The starting design was an antibody Fv modelled against acyl-coenzyme A thioesterase 13, with its heavy chain lying over a helix and the N-terminal segment of the target, and its light chain against a strand and a neighbouring loop.

Target sequence: MVRKVTLVSAAPGKVICEMKVEEQHTNKTGTLHGGMTATLVDVISSLALLCTERGTSGVSVDMNITYISPVKMGEDILITAHVLKEGRSISFASVDLTNKATGKLIAQGRHTKHMGNRPSEGNVKKSNNERPE

Starting design: VH: DVQLQESGPSLVKPSQTLSLTCSVTGDLSSLPFWSWIRKFPGNRLEYMGYVFEDDYIYYNPSLKSRISITRDTSKNQYYLDLNSVTTEDTATYYCANFLGEYWGQGTLVTVSA VL: DIVLTQSPATLSVTPGNSVSLSCRASQSISAYIHWYQQKSHESPRLLIKFNTFRLSGIPSRFSGSGSGTDFTLSINSVETEDFGMYFCQQPIIKDSTFGGGTKLEIK

The two are predicted to dock like this:
Amino acid sequence: MVRKVTLVSAAPGKVICEMKVEEQHTNKTGTLHGGMTATLVDVISSLALLCTERGTSGVSVDMNITYISPVKMGEDILITAHVLKEGRSISFASVDLTNKATGKLIAQGRHTKHMGNRPSEGNVKKSNNERPE
Amino acid sequence: DVQLQESGPSLVKPSQTLSLTCSVTGDLSSLPFWSWIRKFPGNRLEYMGYVFEDDYIYYNPSLKSRISITRDTSKNQYYLDLNSVTTEDTATYYCANFLGEYWGQGTLVTVSA
Amino acid sequence: DIVLTQSPATLSVTPGNSVSLSCRASQSISAYIHWYQQKSHESPRLLIKFNTFRLSGIPSRFSGSGSGTDFTLSINSVETEDFGMYFCQQPIIKDSTFGGGTKLEIK
């Protein structure tokens, strides 16, 4: 599946992308397919986690998506991801899809991820302060 | 961790196509967001472009008509093709991840008759 | 395009002294600056990402600061291993660009 996603900006814990909705992204009614929305939530929230001091995207624990309004072929969407909290083991991110021209909310996603192994260079400081697991 | 290694010819003749490969090893769960950068004689760095999941390819406008960045996910390889080279394309070429956290060793490519 | 101007072009320093390297953006950026070190015959090494996040393994004498258009890399008590080229990069705002570099050399 070809995804024509353009990266607009990235800052610590925040990423904005845009995409024009094209035929390959749509269902039979010519609106953005829910599976494509879920893919955007997954990938773009992971990119936001890469844009943090920790710089890892982890693995998915839970992903919740609320589909609010359709968007049609030919329209542009903005995909805005935020890291809401980066905990020691669990990180939380949100993703909003909005219609670029109107600002209308298309979908909201929440993505909870397990961060896995910590960078090895940080283990010295963690072992000074951490309890056994 | 991720390791990157550039490979390809060290000498290319003017008007030919410069073709380089970046091989990626290590953590295969990384996002597929990879870049090519070159360093000219005199220490000027130029960001050439990137590829993100085949869905988005960015090319520096100064190179847009000549550059192609592609990938083969089955081999974890990324390719740079630069057409119609001149002596001004002589540089050390690097692949790196999008945020610049991992760089290859670099490969010097000289364009000369 | 956003132009990054690094100054000075060359900075001579005696080991043990502290220095500041400047990177100025041609327009205000809410995004941050990456700082790289490149020694002779080596690949660039990312020191600091997003202005203030020092990468693992980078000595604490390196720090980044600034906002808007004016960004600074500080090196407290320069060591002999620190001599080389330093580059700033704005990593994203449509087009990633690098500054022209500052050469840090022994006085």

All structures and effects on binding were computed, and none was measured. Numbering is sequential along each chain; binder residues are marked heavy or light, and unmarked residues belong to the target.

Heavy Leu31, Phe33 and Phe52 covered the helix at Val43, Ile44, Leu47 and Leu50. Heavy Asp55 formed a salt bridge with Arg3, while heavy Tyr56 met Val5 and heavy Phe98 met Leu7. Light Tyr32, Phe50 and Phe53 gathered around Pro12. Each mutant was made from the best design so far, called the parent, and compared with it.

Heavy p.Asp55Gly with light p.Phe53Gln had a strongly negative predicted effect. The substitutions removed the carboxylate paired with Arg3 and the ring resting on Pro12 and Glu53. The mutant could not be placed reliably on the target, so its contacts were unknown, and either loss may have mattered.

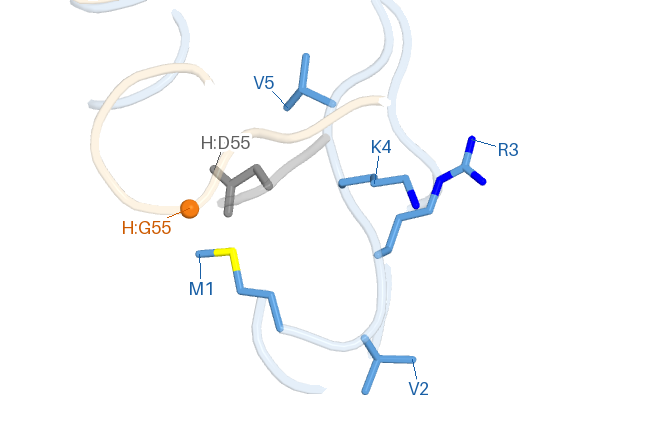
Heavy p.Asp55Gly beside target Met1 to Val5, with the old side chain in gray, the new one in orange and target residues in blue. Only one of the repeated predictions is pictured each time, with dashes for its possible hydrogen bonds; only those that persist from model to model count as bonds in the text.

Heavy p.Tyr58Ser with light p.Tyr32Ser came out ahead in the prediction and became the parent. In CDR-L1, light Ser32 exchanged the tyrosine's packing against Pro12 for a hydrogen bond to the Ala10 backbone, and the Fv shifted. Heavy position 58 made no consistent contact in either form. Smaller side chains may have allowed a better seating, although their contributions could not be separated.

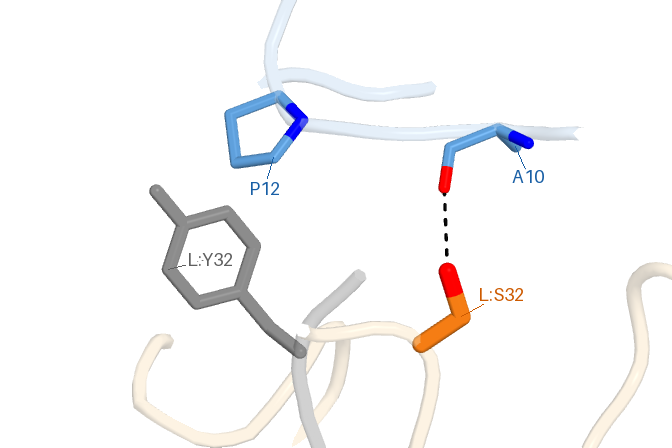
Light p.Tyr32Ser with target Ala10 and Pro12.

With heavy p.Tyr50Lys and light p.Phe53Leu, the modelled interface deteriorated. Heavy Tyr50 had only grazed Leu7, and the lysine found no lasting partner. In the altered pose, light Leu53 retained Pro12 but lost Thr52 and Glu53, suggesting that a broad ring was better able to span this patch.

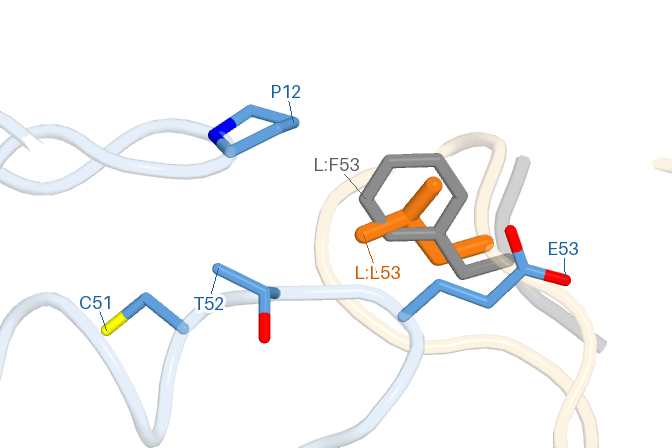
Light p.Phe53Leu with target Pro12 and Cys51 to Glu53.

The mutant carrying heavy p.Phe33Asp and light p.Ile92Ser was expected to be a weaker binder. Heavy Phe33 had rested on Leu47, whereas the aspartate merely brushed Leu50; a charge probably suited this nonpolar helix face poorly. Light Ser92 kept Ala10 but lost Ser9. The Fv moved, bringing heavy Phe52 onto Leu47 and heavy Tyr102 into hydrogen bonding with Ser120, without making up the difference.

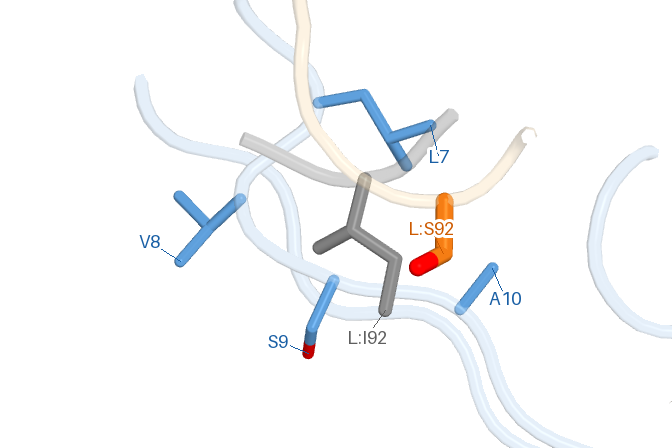
Light p.Ile92Ser along target Leu7 to Ala10.

Light p.Phe53Trp with light p.Ser96Phe improved the modelled interface, and both were carried forward. The tryptophan preserved packing against Pro12, Thr52 and Glu53 with a larger ring, while light Phe96 reached Leu7 from a previously unengaged CDR-L3 position. Either could have buried more nonpolar surface. As the pose adjusted, heavy Tyr50 hydrogen bonded to the Leu7 backbone, heavy Phe52 met Leu47 and heavy Glu53 met Val43, while light Ile92 left Ala10.

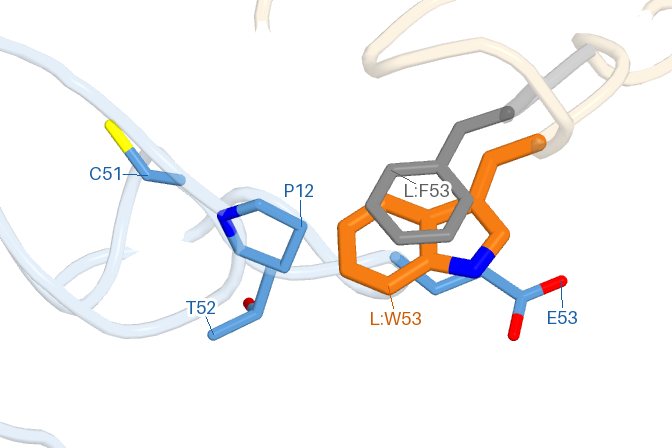
Light p.Phe53Trp with target Pro12 and Cys51 to Glu53.

Heavy p.Asp55Gly with light p.Trp53Met came out behind in the prediction. Heavy Asp55 had held Arg3 through packing, a salt bridge and a main-chain hydrogen bond. Glycine kept none of these, perhaps because it also loosened CDR-H2. Light Met53 retained Pro12 and Glu53 but not Thr52, and heavy Asp54 came close to the similarly charged Asp42.

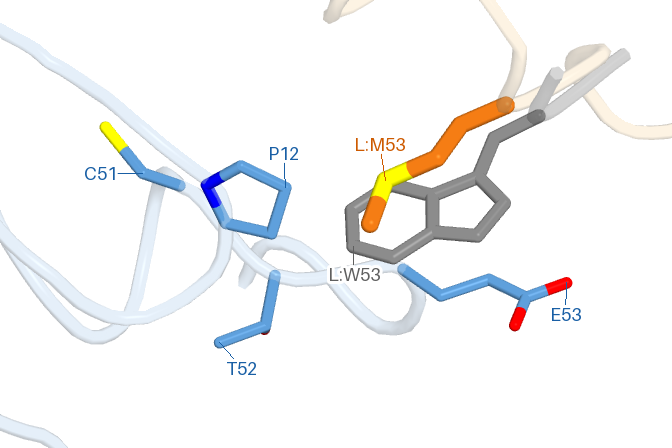
Light p.Trp53Met with target Pro12 and Cys51 to Glu53.

For light p.Phe50Trp with light p.Ile93His, the predicted effect was negative. Light Trp50 covered the same residues as the phenylalanine, Ala10 to Pro12 and Cys51, so its bulk brought no new partner. Light Ile93 had lain against Val8 and formed main-chain hydrogen bonds with Leu7 and Val8, but in the shifted complex the histidine only skimmed them. Disrupted pairing with this strand was a plausible cause.

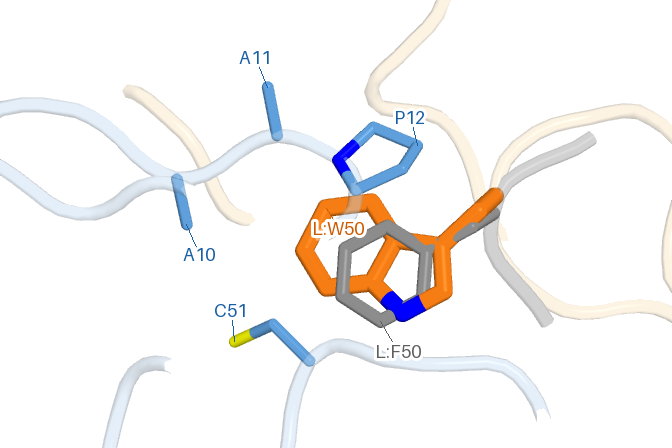
Light p.Phe50Trp with target Ala10 to Pro12 and Cys51.

Heavy p.Tyr56Phe with heavy p.Ile57Val was expected to give a stronger binder, and this mutant became the parent. Heavy Phe56 kept Arg3, Val5 and Val43 and added Thr39 and Leu40, as though removing the hydroxyl let the ring settle against the helix. Heavy Val57 retained Val2, added Lys4 and made main-chain hydrogen bonds with Arg3 and Val5. Heavy Asp54 also engaged Arg3, Thr39 and Val43, although heavy Tyr50 lost its bond to Leu7 and light Phe50 left Ala10.

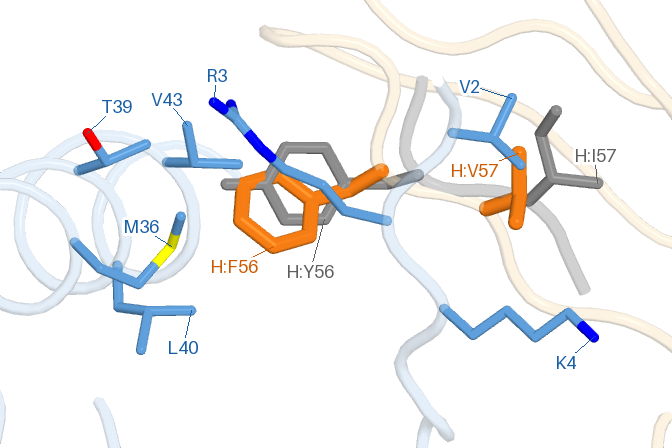
Heavy p.Tyr56Phe and p.Ile57Val with target Val2 to Lys4, Met36, Thr39, Leu40 and Val43.

Heavy p.Glu53Arg with light p.Ala31Lys left the prediction essentially unchanged, and the parent was retained. Heavy Arg53 replaced a like-charge approach to Asp42 with a salt bridge and stayed against Val43. Light position 31 had no stable contact before or after. Heavy Pro32 lost Leu50 and light Ile92 lost Ala10, which may have offset the better charge pairing.

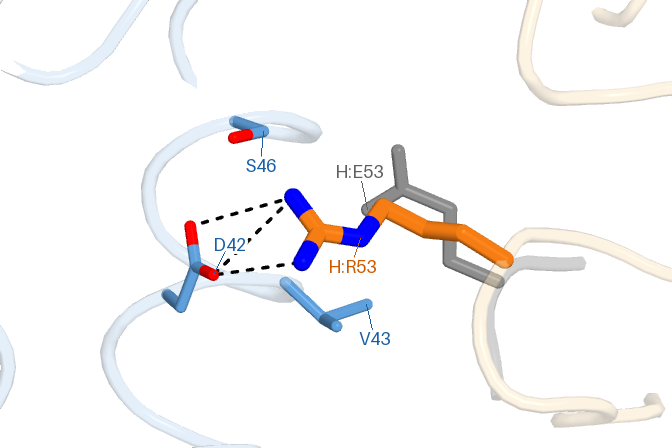
Heavy p.Glu53Arg with target Asp42, Val43 and Ser46.

Heavy p.Asp55Gly and light p.Trp53Met were then introduced into the current parent, and the modelled interface deteriorated. Here heavy Asp55 had supplied packing against Val2 and a main-chain bond to Arg3, which dwindled to a faint touch on Arg3. Its role therefore seemed to extend beyond salt bridging. Light Met53 again lost Thr52, and heavy Asp54 again approached Asp42.

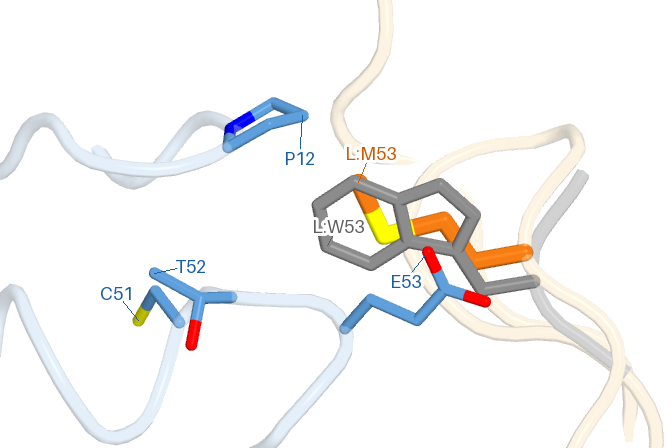
Light p.Trp53Met beside target Pro12, Cys51, Thr52 and Glu53.

Heavy p.Glu53Asp with light p.Phe50Ile was expected to weaken binding. The shorter heavy Asp53 kept the negative charge while scarcely reaching Val43. Light Ile50 retained Pro12 and Cys51 but exchanged Ala11 for Thr52, and heavy Pro32 lost Leu50. Poorer packing at either substituted site could have accounted for the result.

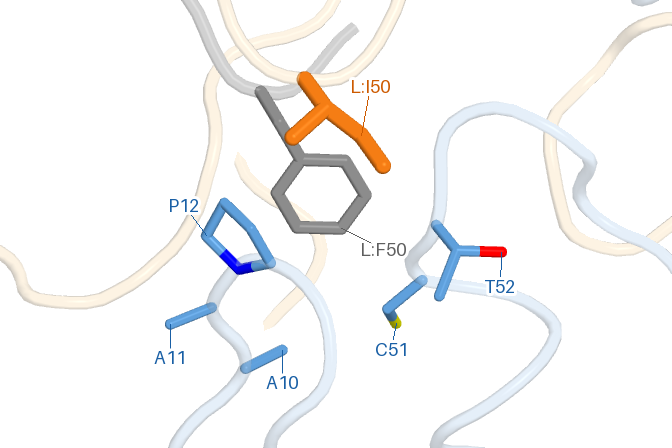
Light p.Phe50Ile with target Ala10 to Pro12, Cys51 and Thr52.

Heavy p.Glu53Arg with light p.Ile93Lys had a positive predicted effect, and both were kept. Heavy Arg53 again formed a salt bridge with Asp42, while light Lys93 gave up the main-chain bond to Val8 and only brushed it. The Fv repositioned, with heavy Tyr50 against Leu7 and heavy Ser58 meeting Thr6 and bonding to the Leu7 backbone, at the expense of packing by heavy Pro32 and light Ile92. Since the arginine had brought no net gain with a different companion, the benefit probably depended on the combination and its new pose.

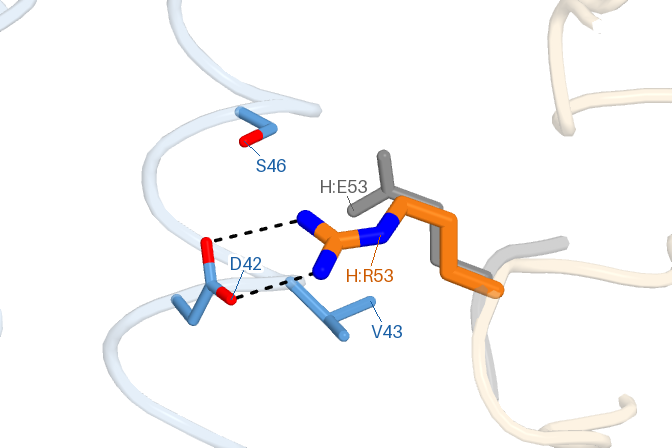
Heavy p.Glu53Arg beside target Asp42, Val43 and Ser46.

Light p.Trp53Gln with light p.Lys94Ser fell behind the parent in the prediction. Light Gln53 kept Glu53 but lost Pro12 and Thr52. Light Ser94 preserved the packing and main-chain bond with Val8, but lacked the length and charge with which the lysine had reached Thr6 and formed a salt bridge with Glu18.

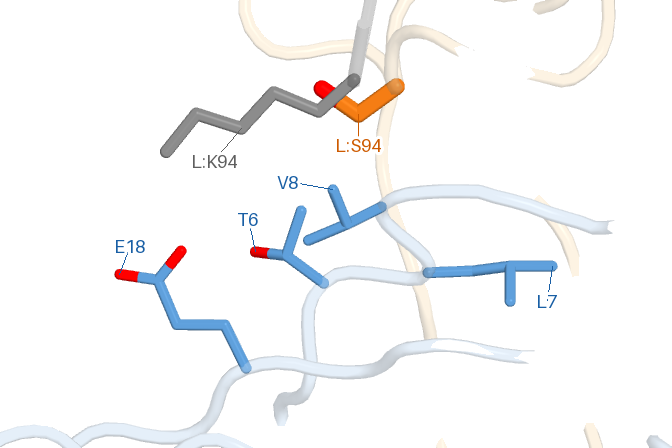
Light p.Lys94Ser with target Thr6 to Val8 and Glu18.

Heavy p.Phe33Leu with light p.Trp53Lys gave a mutant expected to bind more weakly. Heavy Phe33 had covered Ser46, Leu47 and Leu50, whereas leucine hardly reached Leu47, suggesting that hydrophobicity alone was insufficient. Light Lys53 lost the tryptophan's contacts and made no stable pairing with Glu53 despite their opposite charges. Heavy Tyr50 also lost Leu7, and heavy Ser58 lost Thr6 and Leu7.

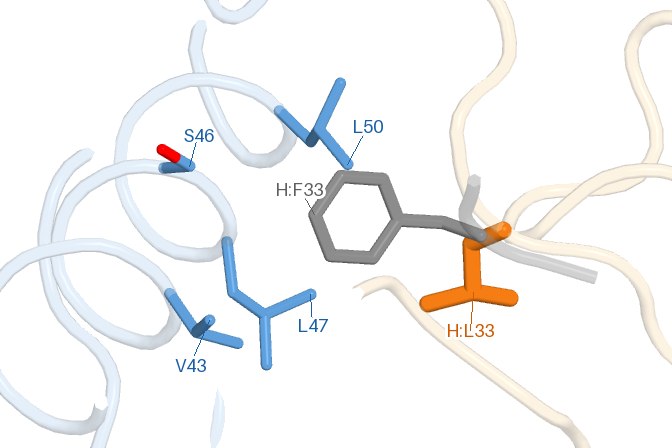
Heavy p.Phe33Leu with target Val43, Ser46, Leu47 and Leu50.

The best design overall combined heavy p.Glu53Arg, p.Tyr56Phe, p.Ile57Val and p.Tyr58Ser with light p.Tyr32Ser, p.Phe53Trp, p.Ile93Lys and p.Ser96Phe. It came out far ahead of the starting design in the prediction, with a confidently modelled interface.

Final design: VH: DVQLQESGPSLVKPSQTLSLTCSVTGDLSSLPFWSWIRKFPGNRLEYMGYVFRDDFVSYNPSLKSRISITRDTSKNQYYLDLNSVTTEDTATYYCANFLGEYWGQGTLVTVSA VL: DIVLTQSPATLSVTPGNSVSLSCRASQSISASIHWYQQKSHESPRLLIKFNTWRLSGIPSRFSGSGSGTDFTLSINSVETEDFGMYFCQQPIKKDFTFGGGTKLEIK

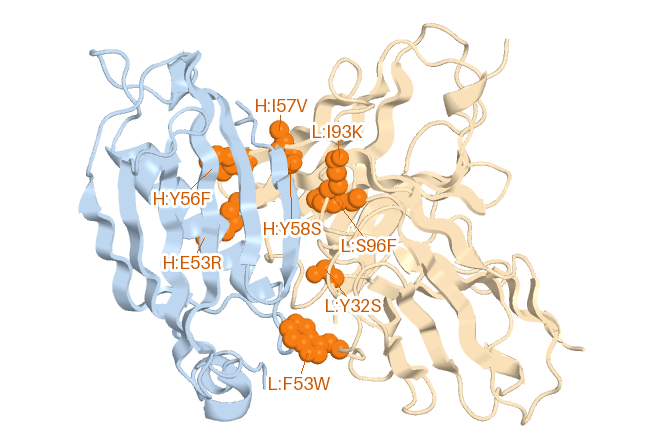
The final complex, with the target in pale blue, the binder in pale orange and side chains differing from the start as orange spheres.

Taken together, the predictions favoured aromatic side chains on the target's nonpolar surfaces: heavy Phe33, Phe52, Phe56 and Phe98 across the helix, Val5 and Leu7; light Phe96 on Leu7 and Val8; and light Phe50 and Trp53 around Pro12. They also favoured hydrogen bonds to the target backbone, from heavy residues 54 to 58 along Arg3 to Leu7, light Lys94 at Val8, light Pro91 at Ala10, and light Lys49 at Thr52 and Glu53. The preferred design had small serines at heavy 58 and light 32, and complementary charges where heavy Arg53 faced Asp42 and light Lys94 faced Glu18. The predictions disfavoured mutants with nonaromatic residues at heavy 33, light 50 or light 53, glycine at heavy 55, or serine at light 94. Because substitutions were always tested in pairs, each of these single-position preferences remained an inference.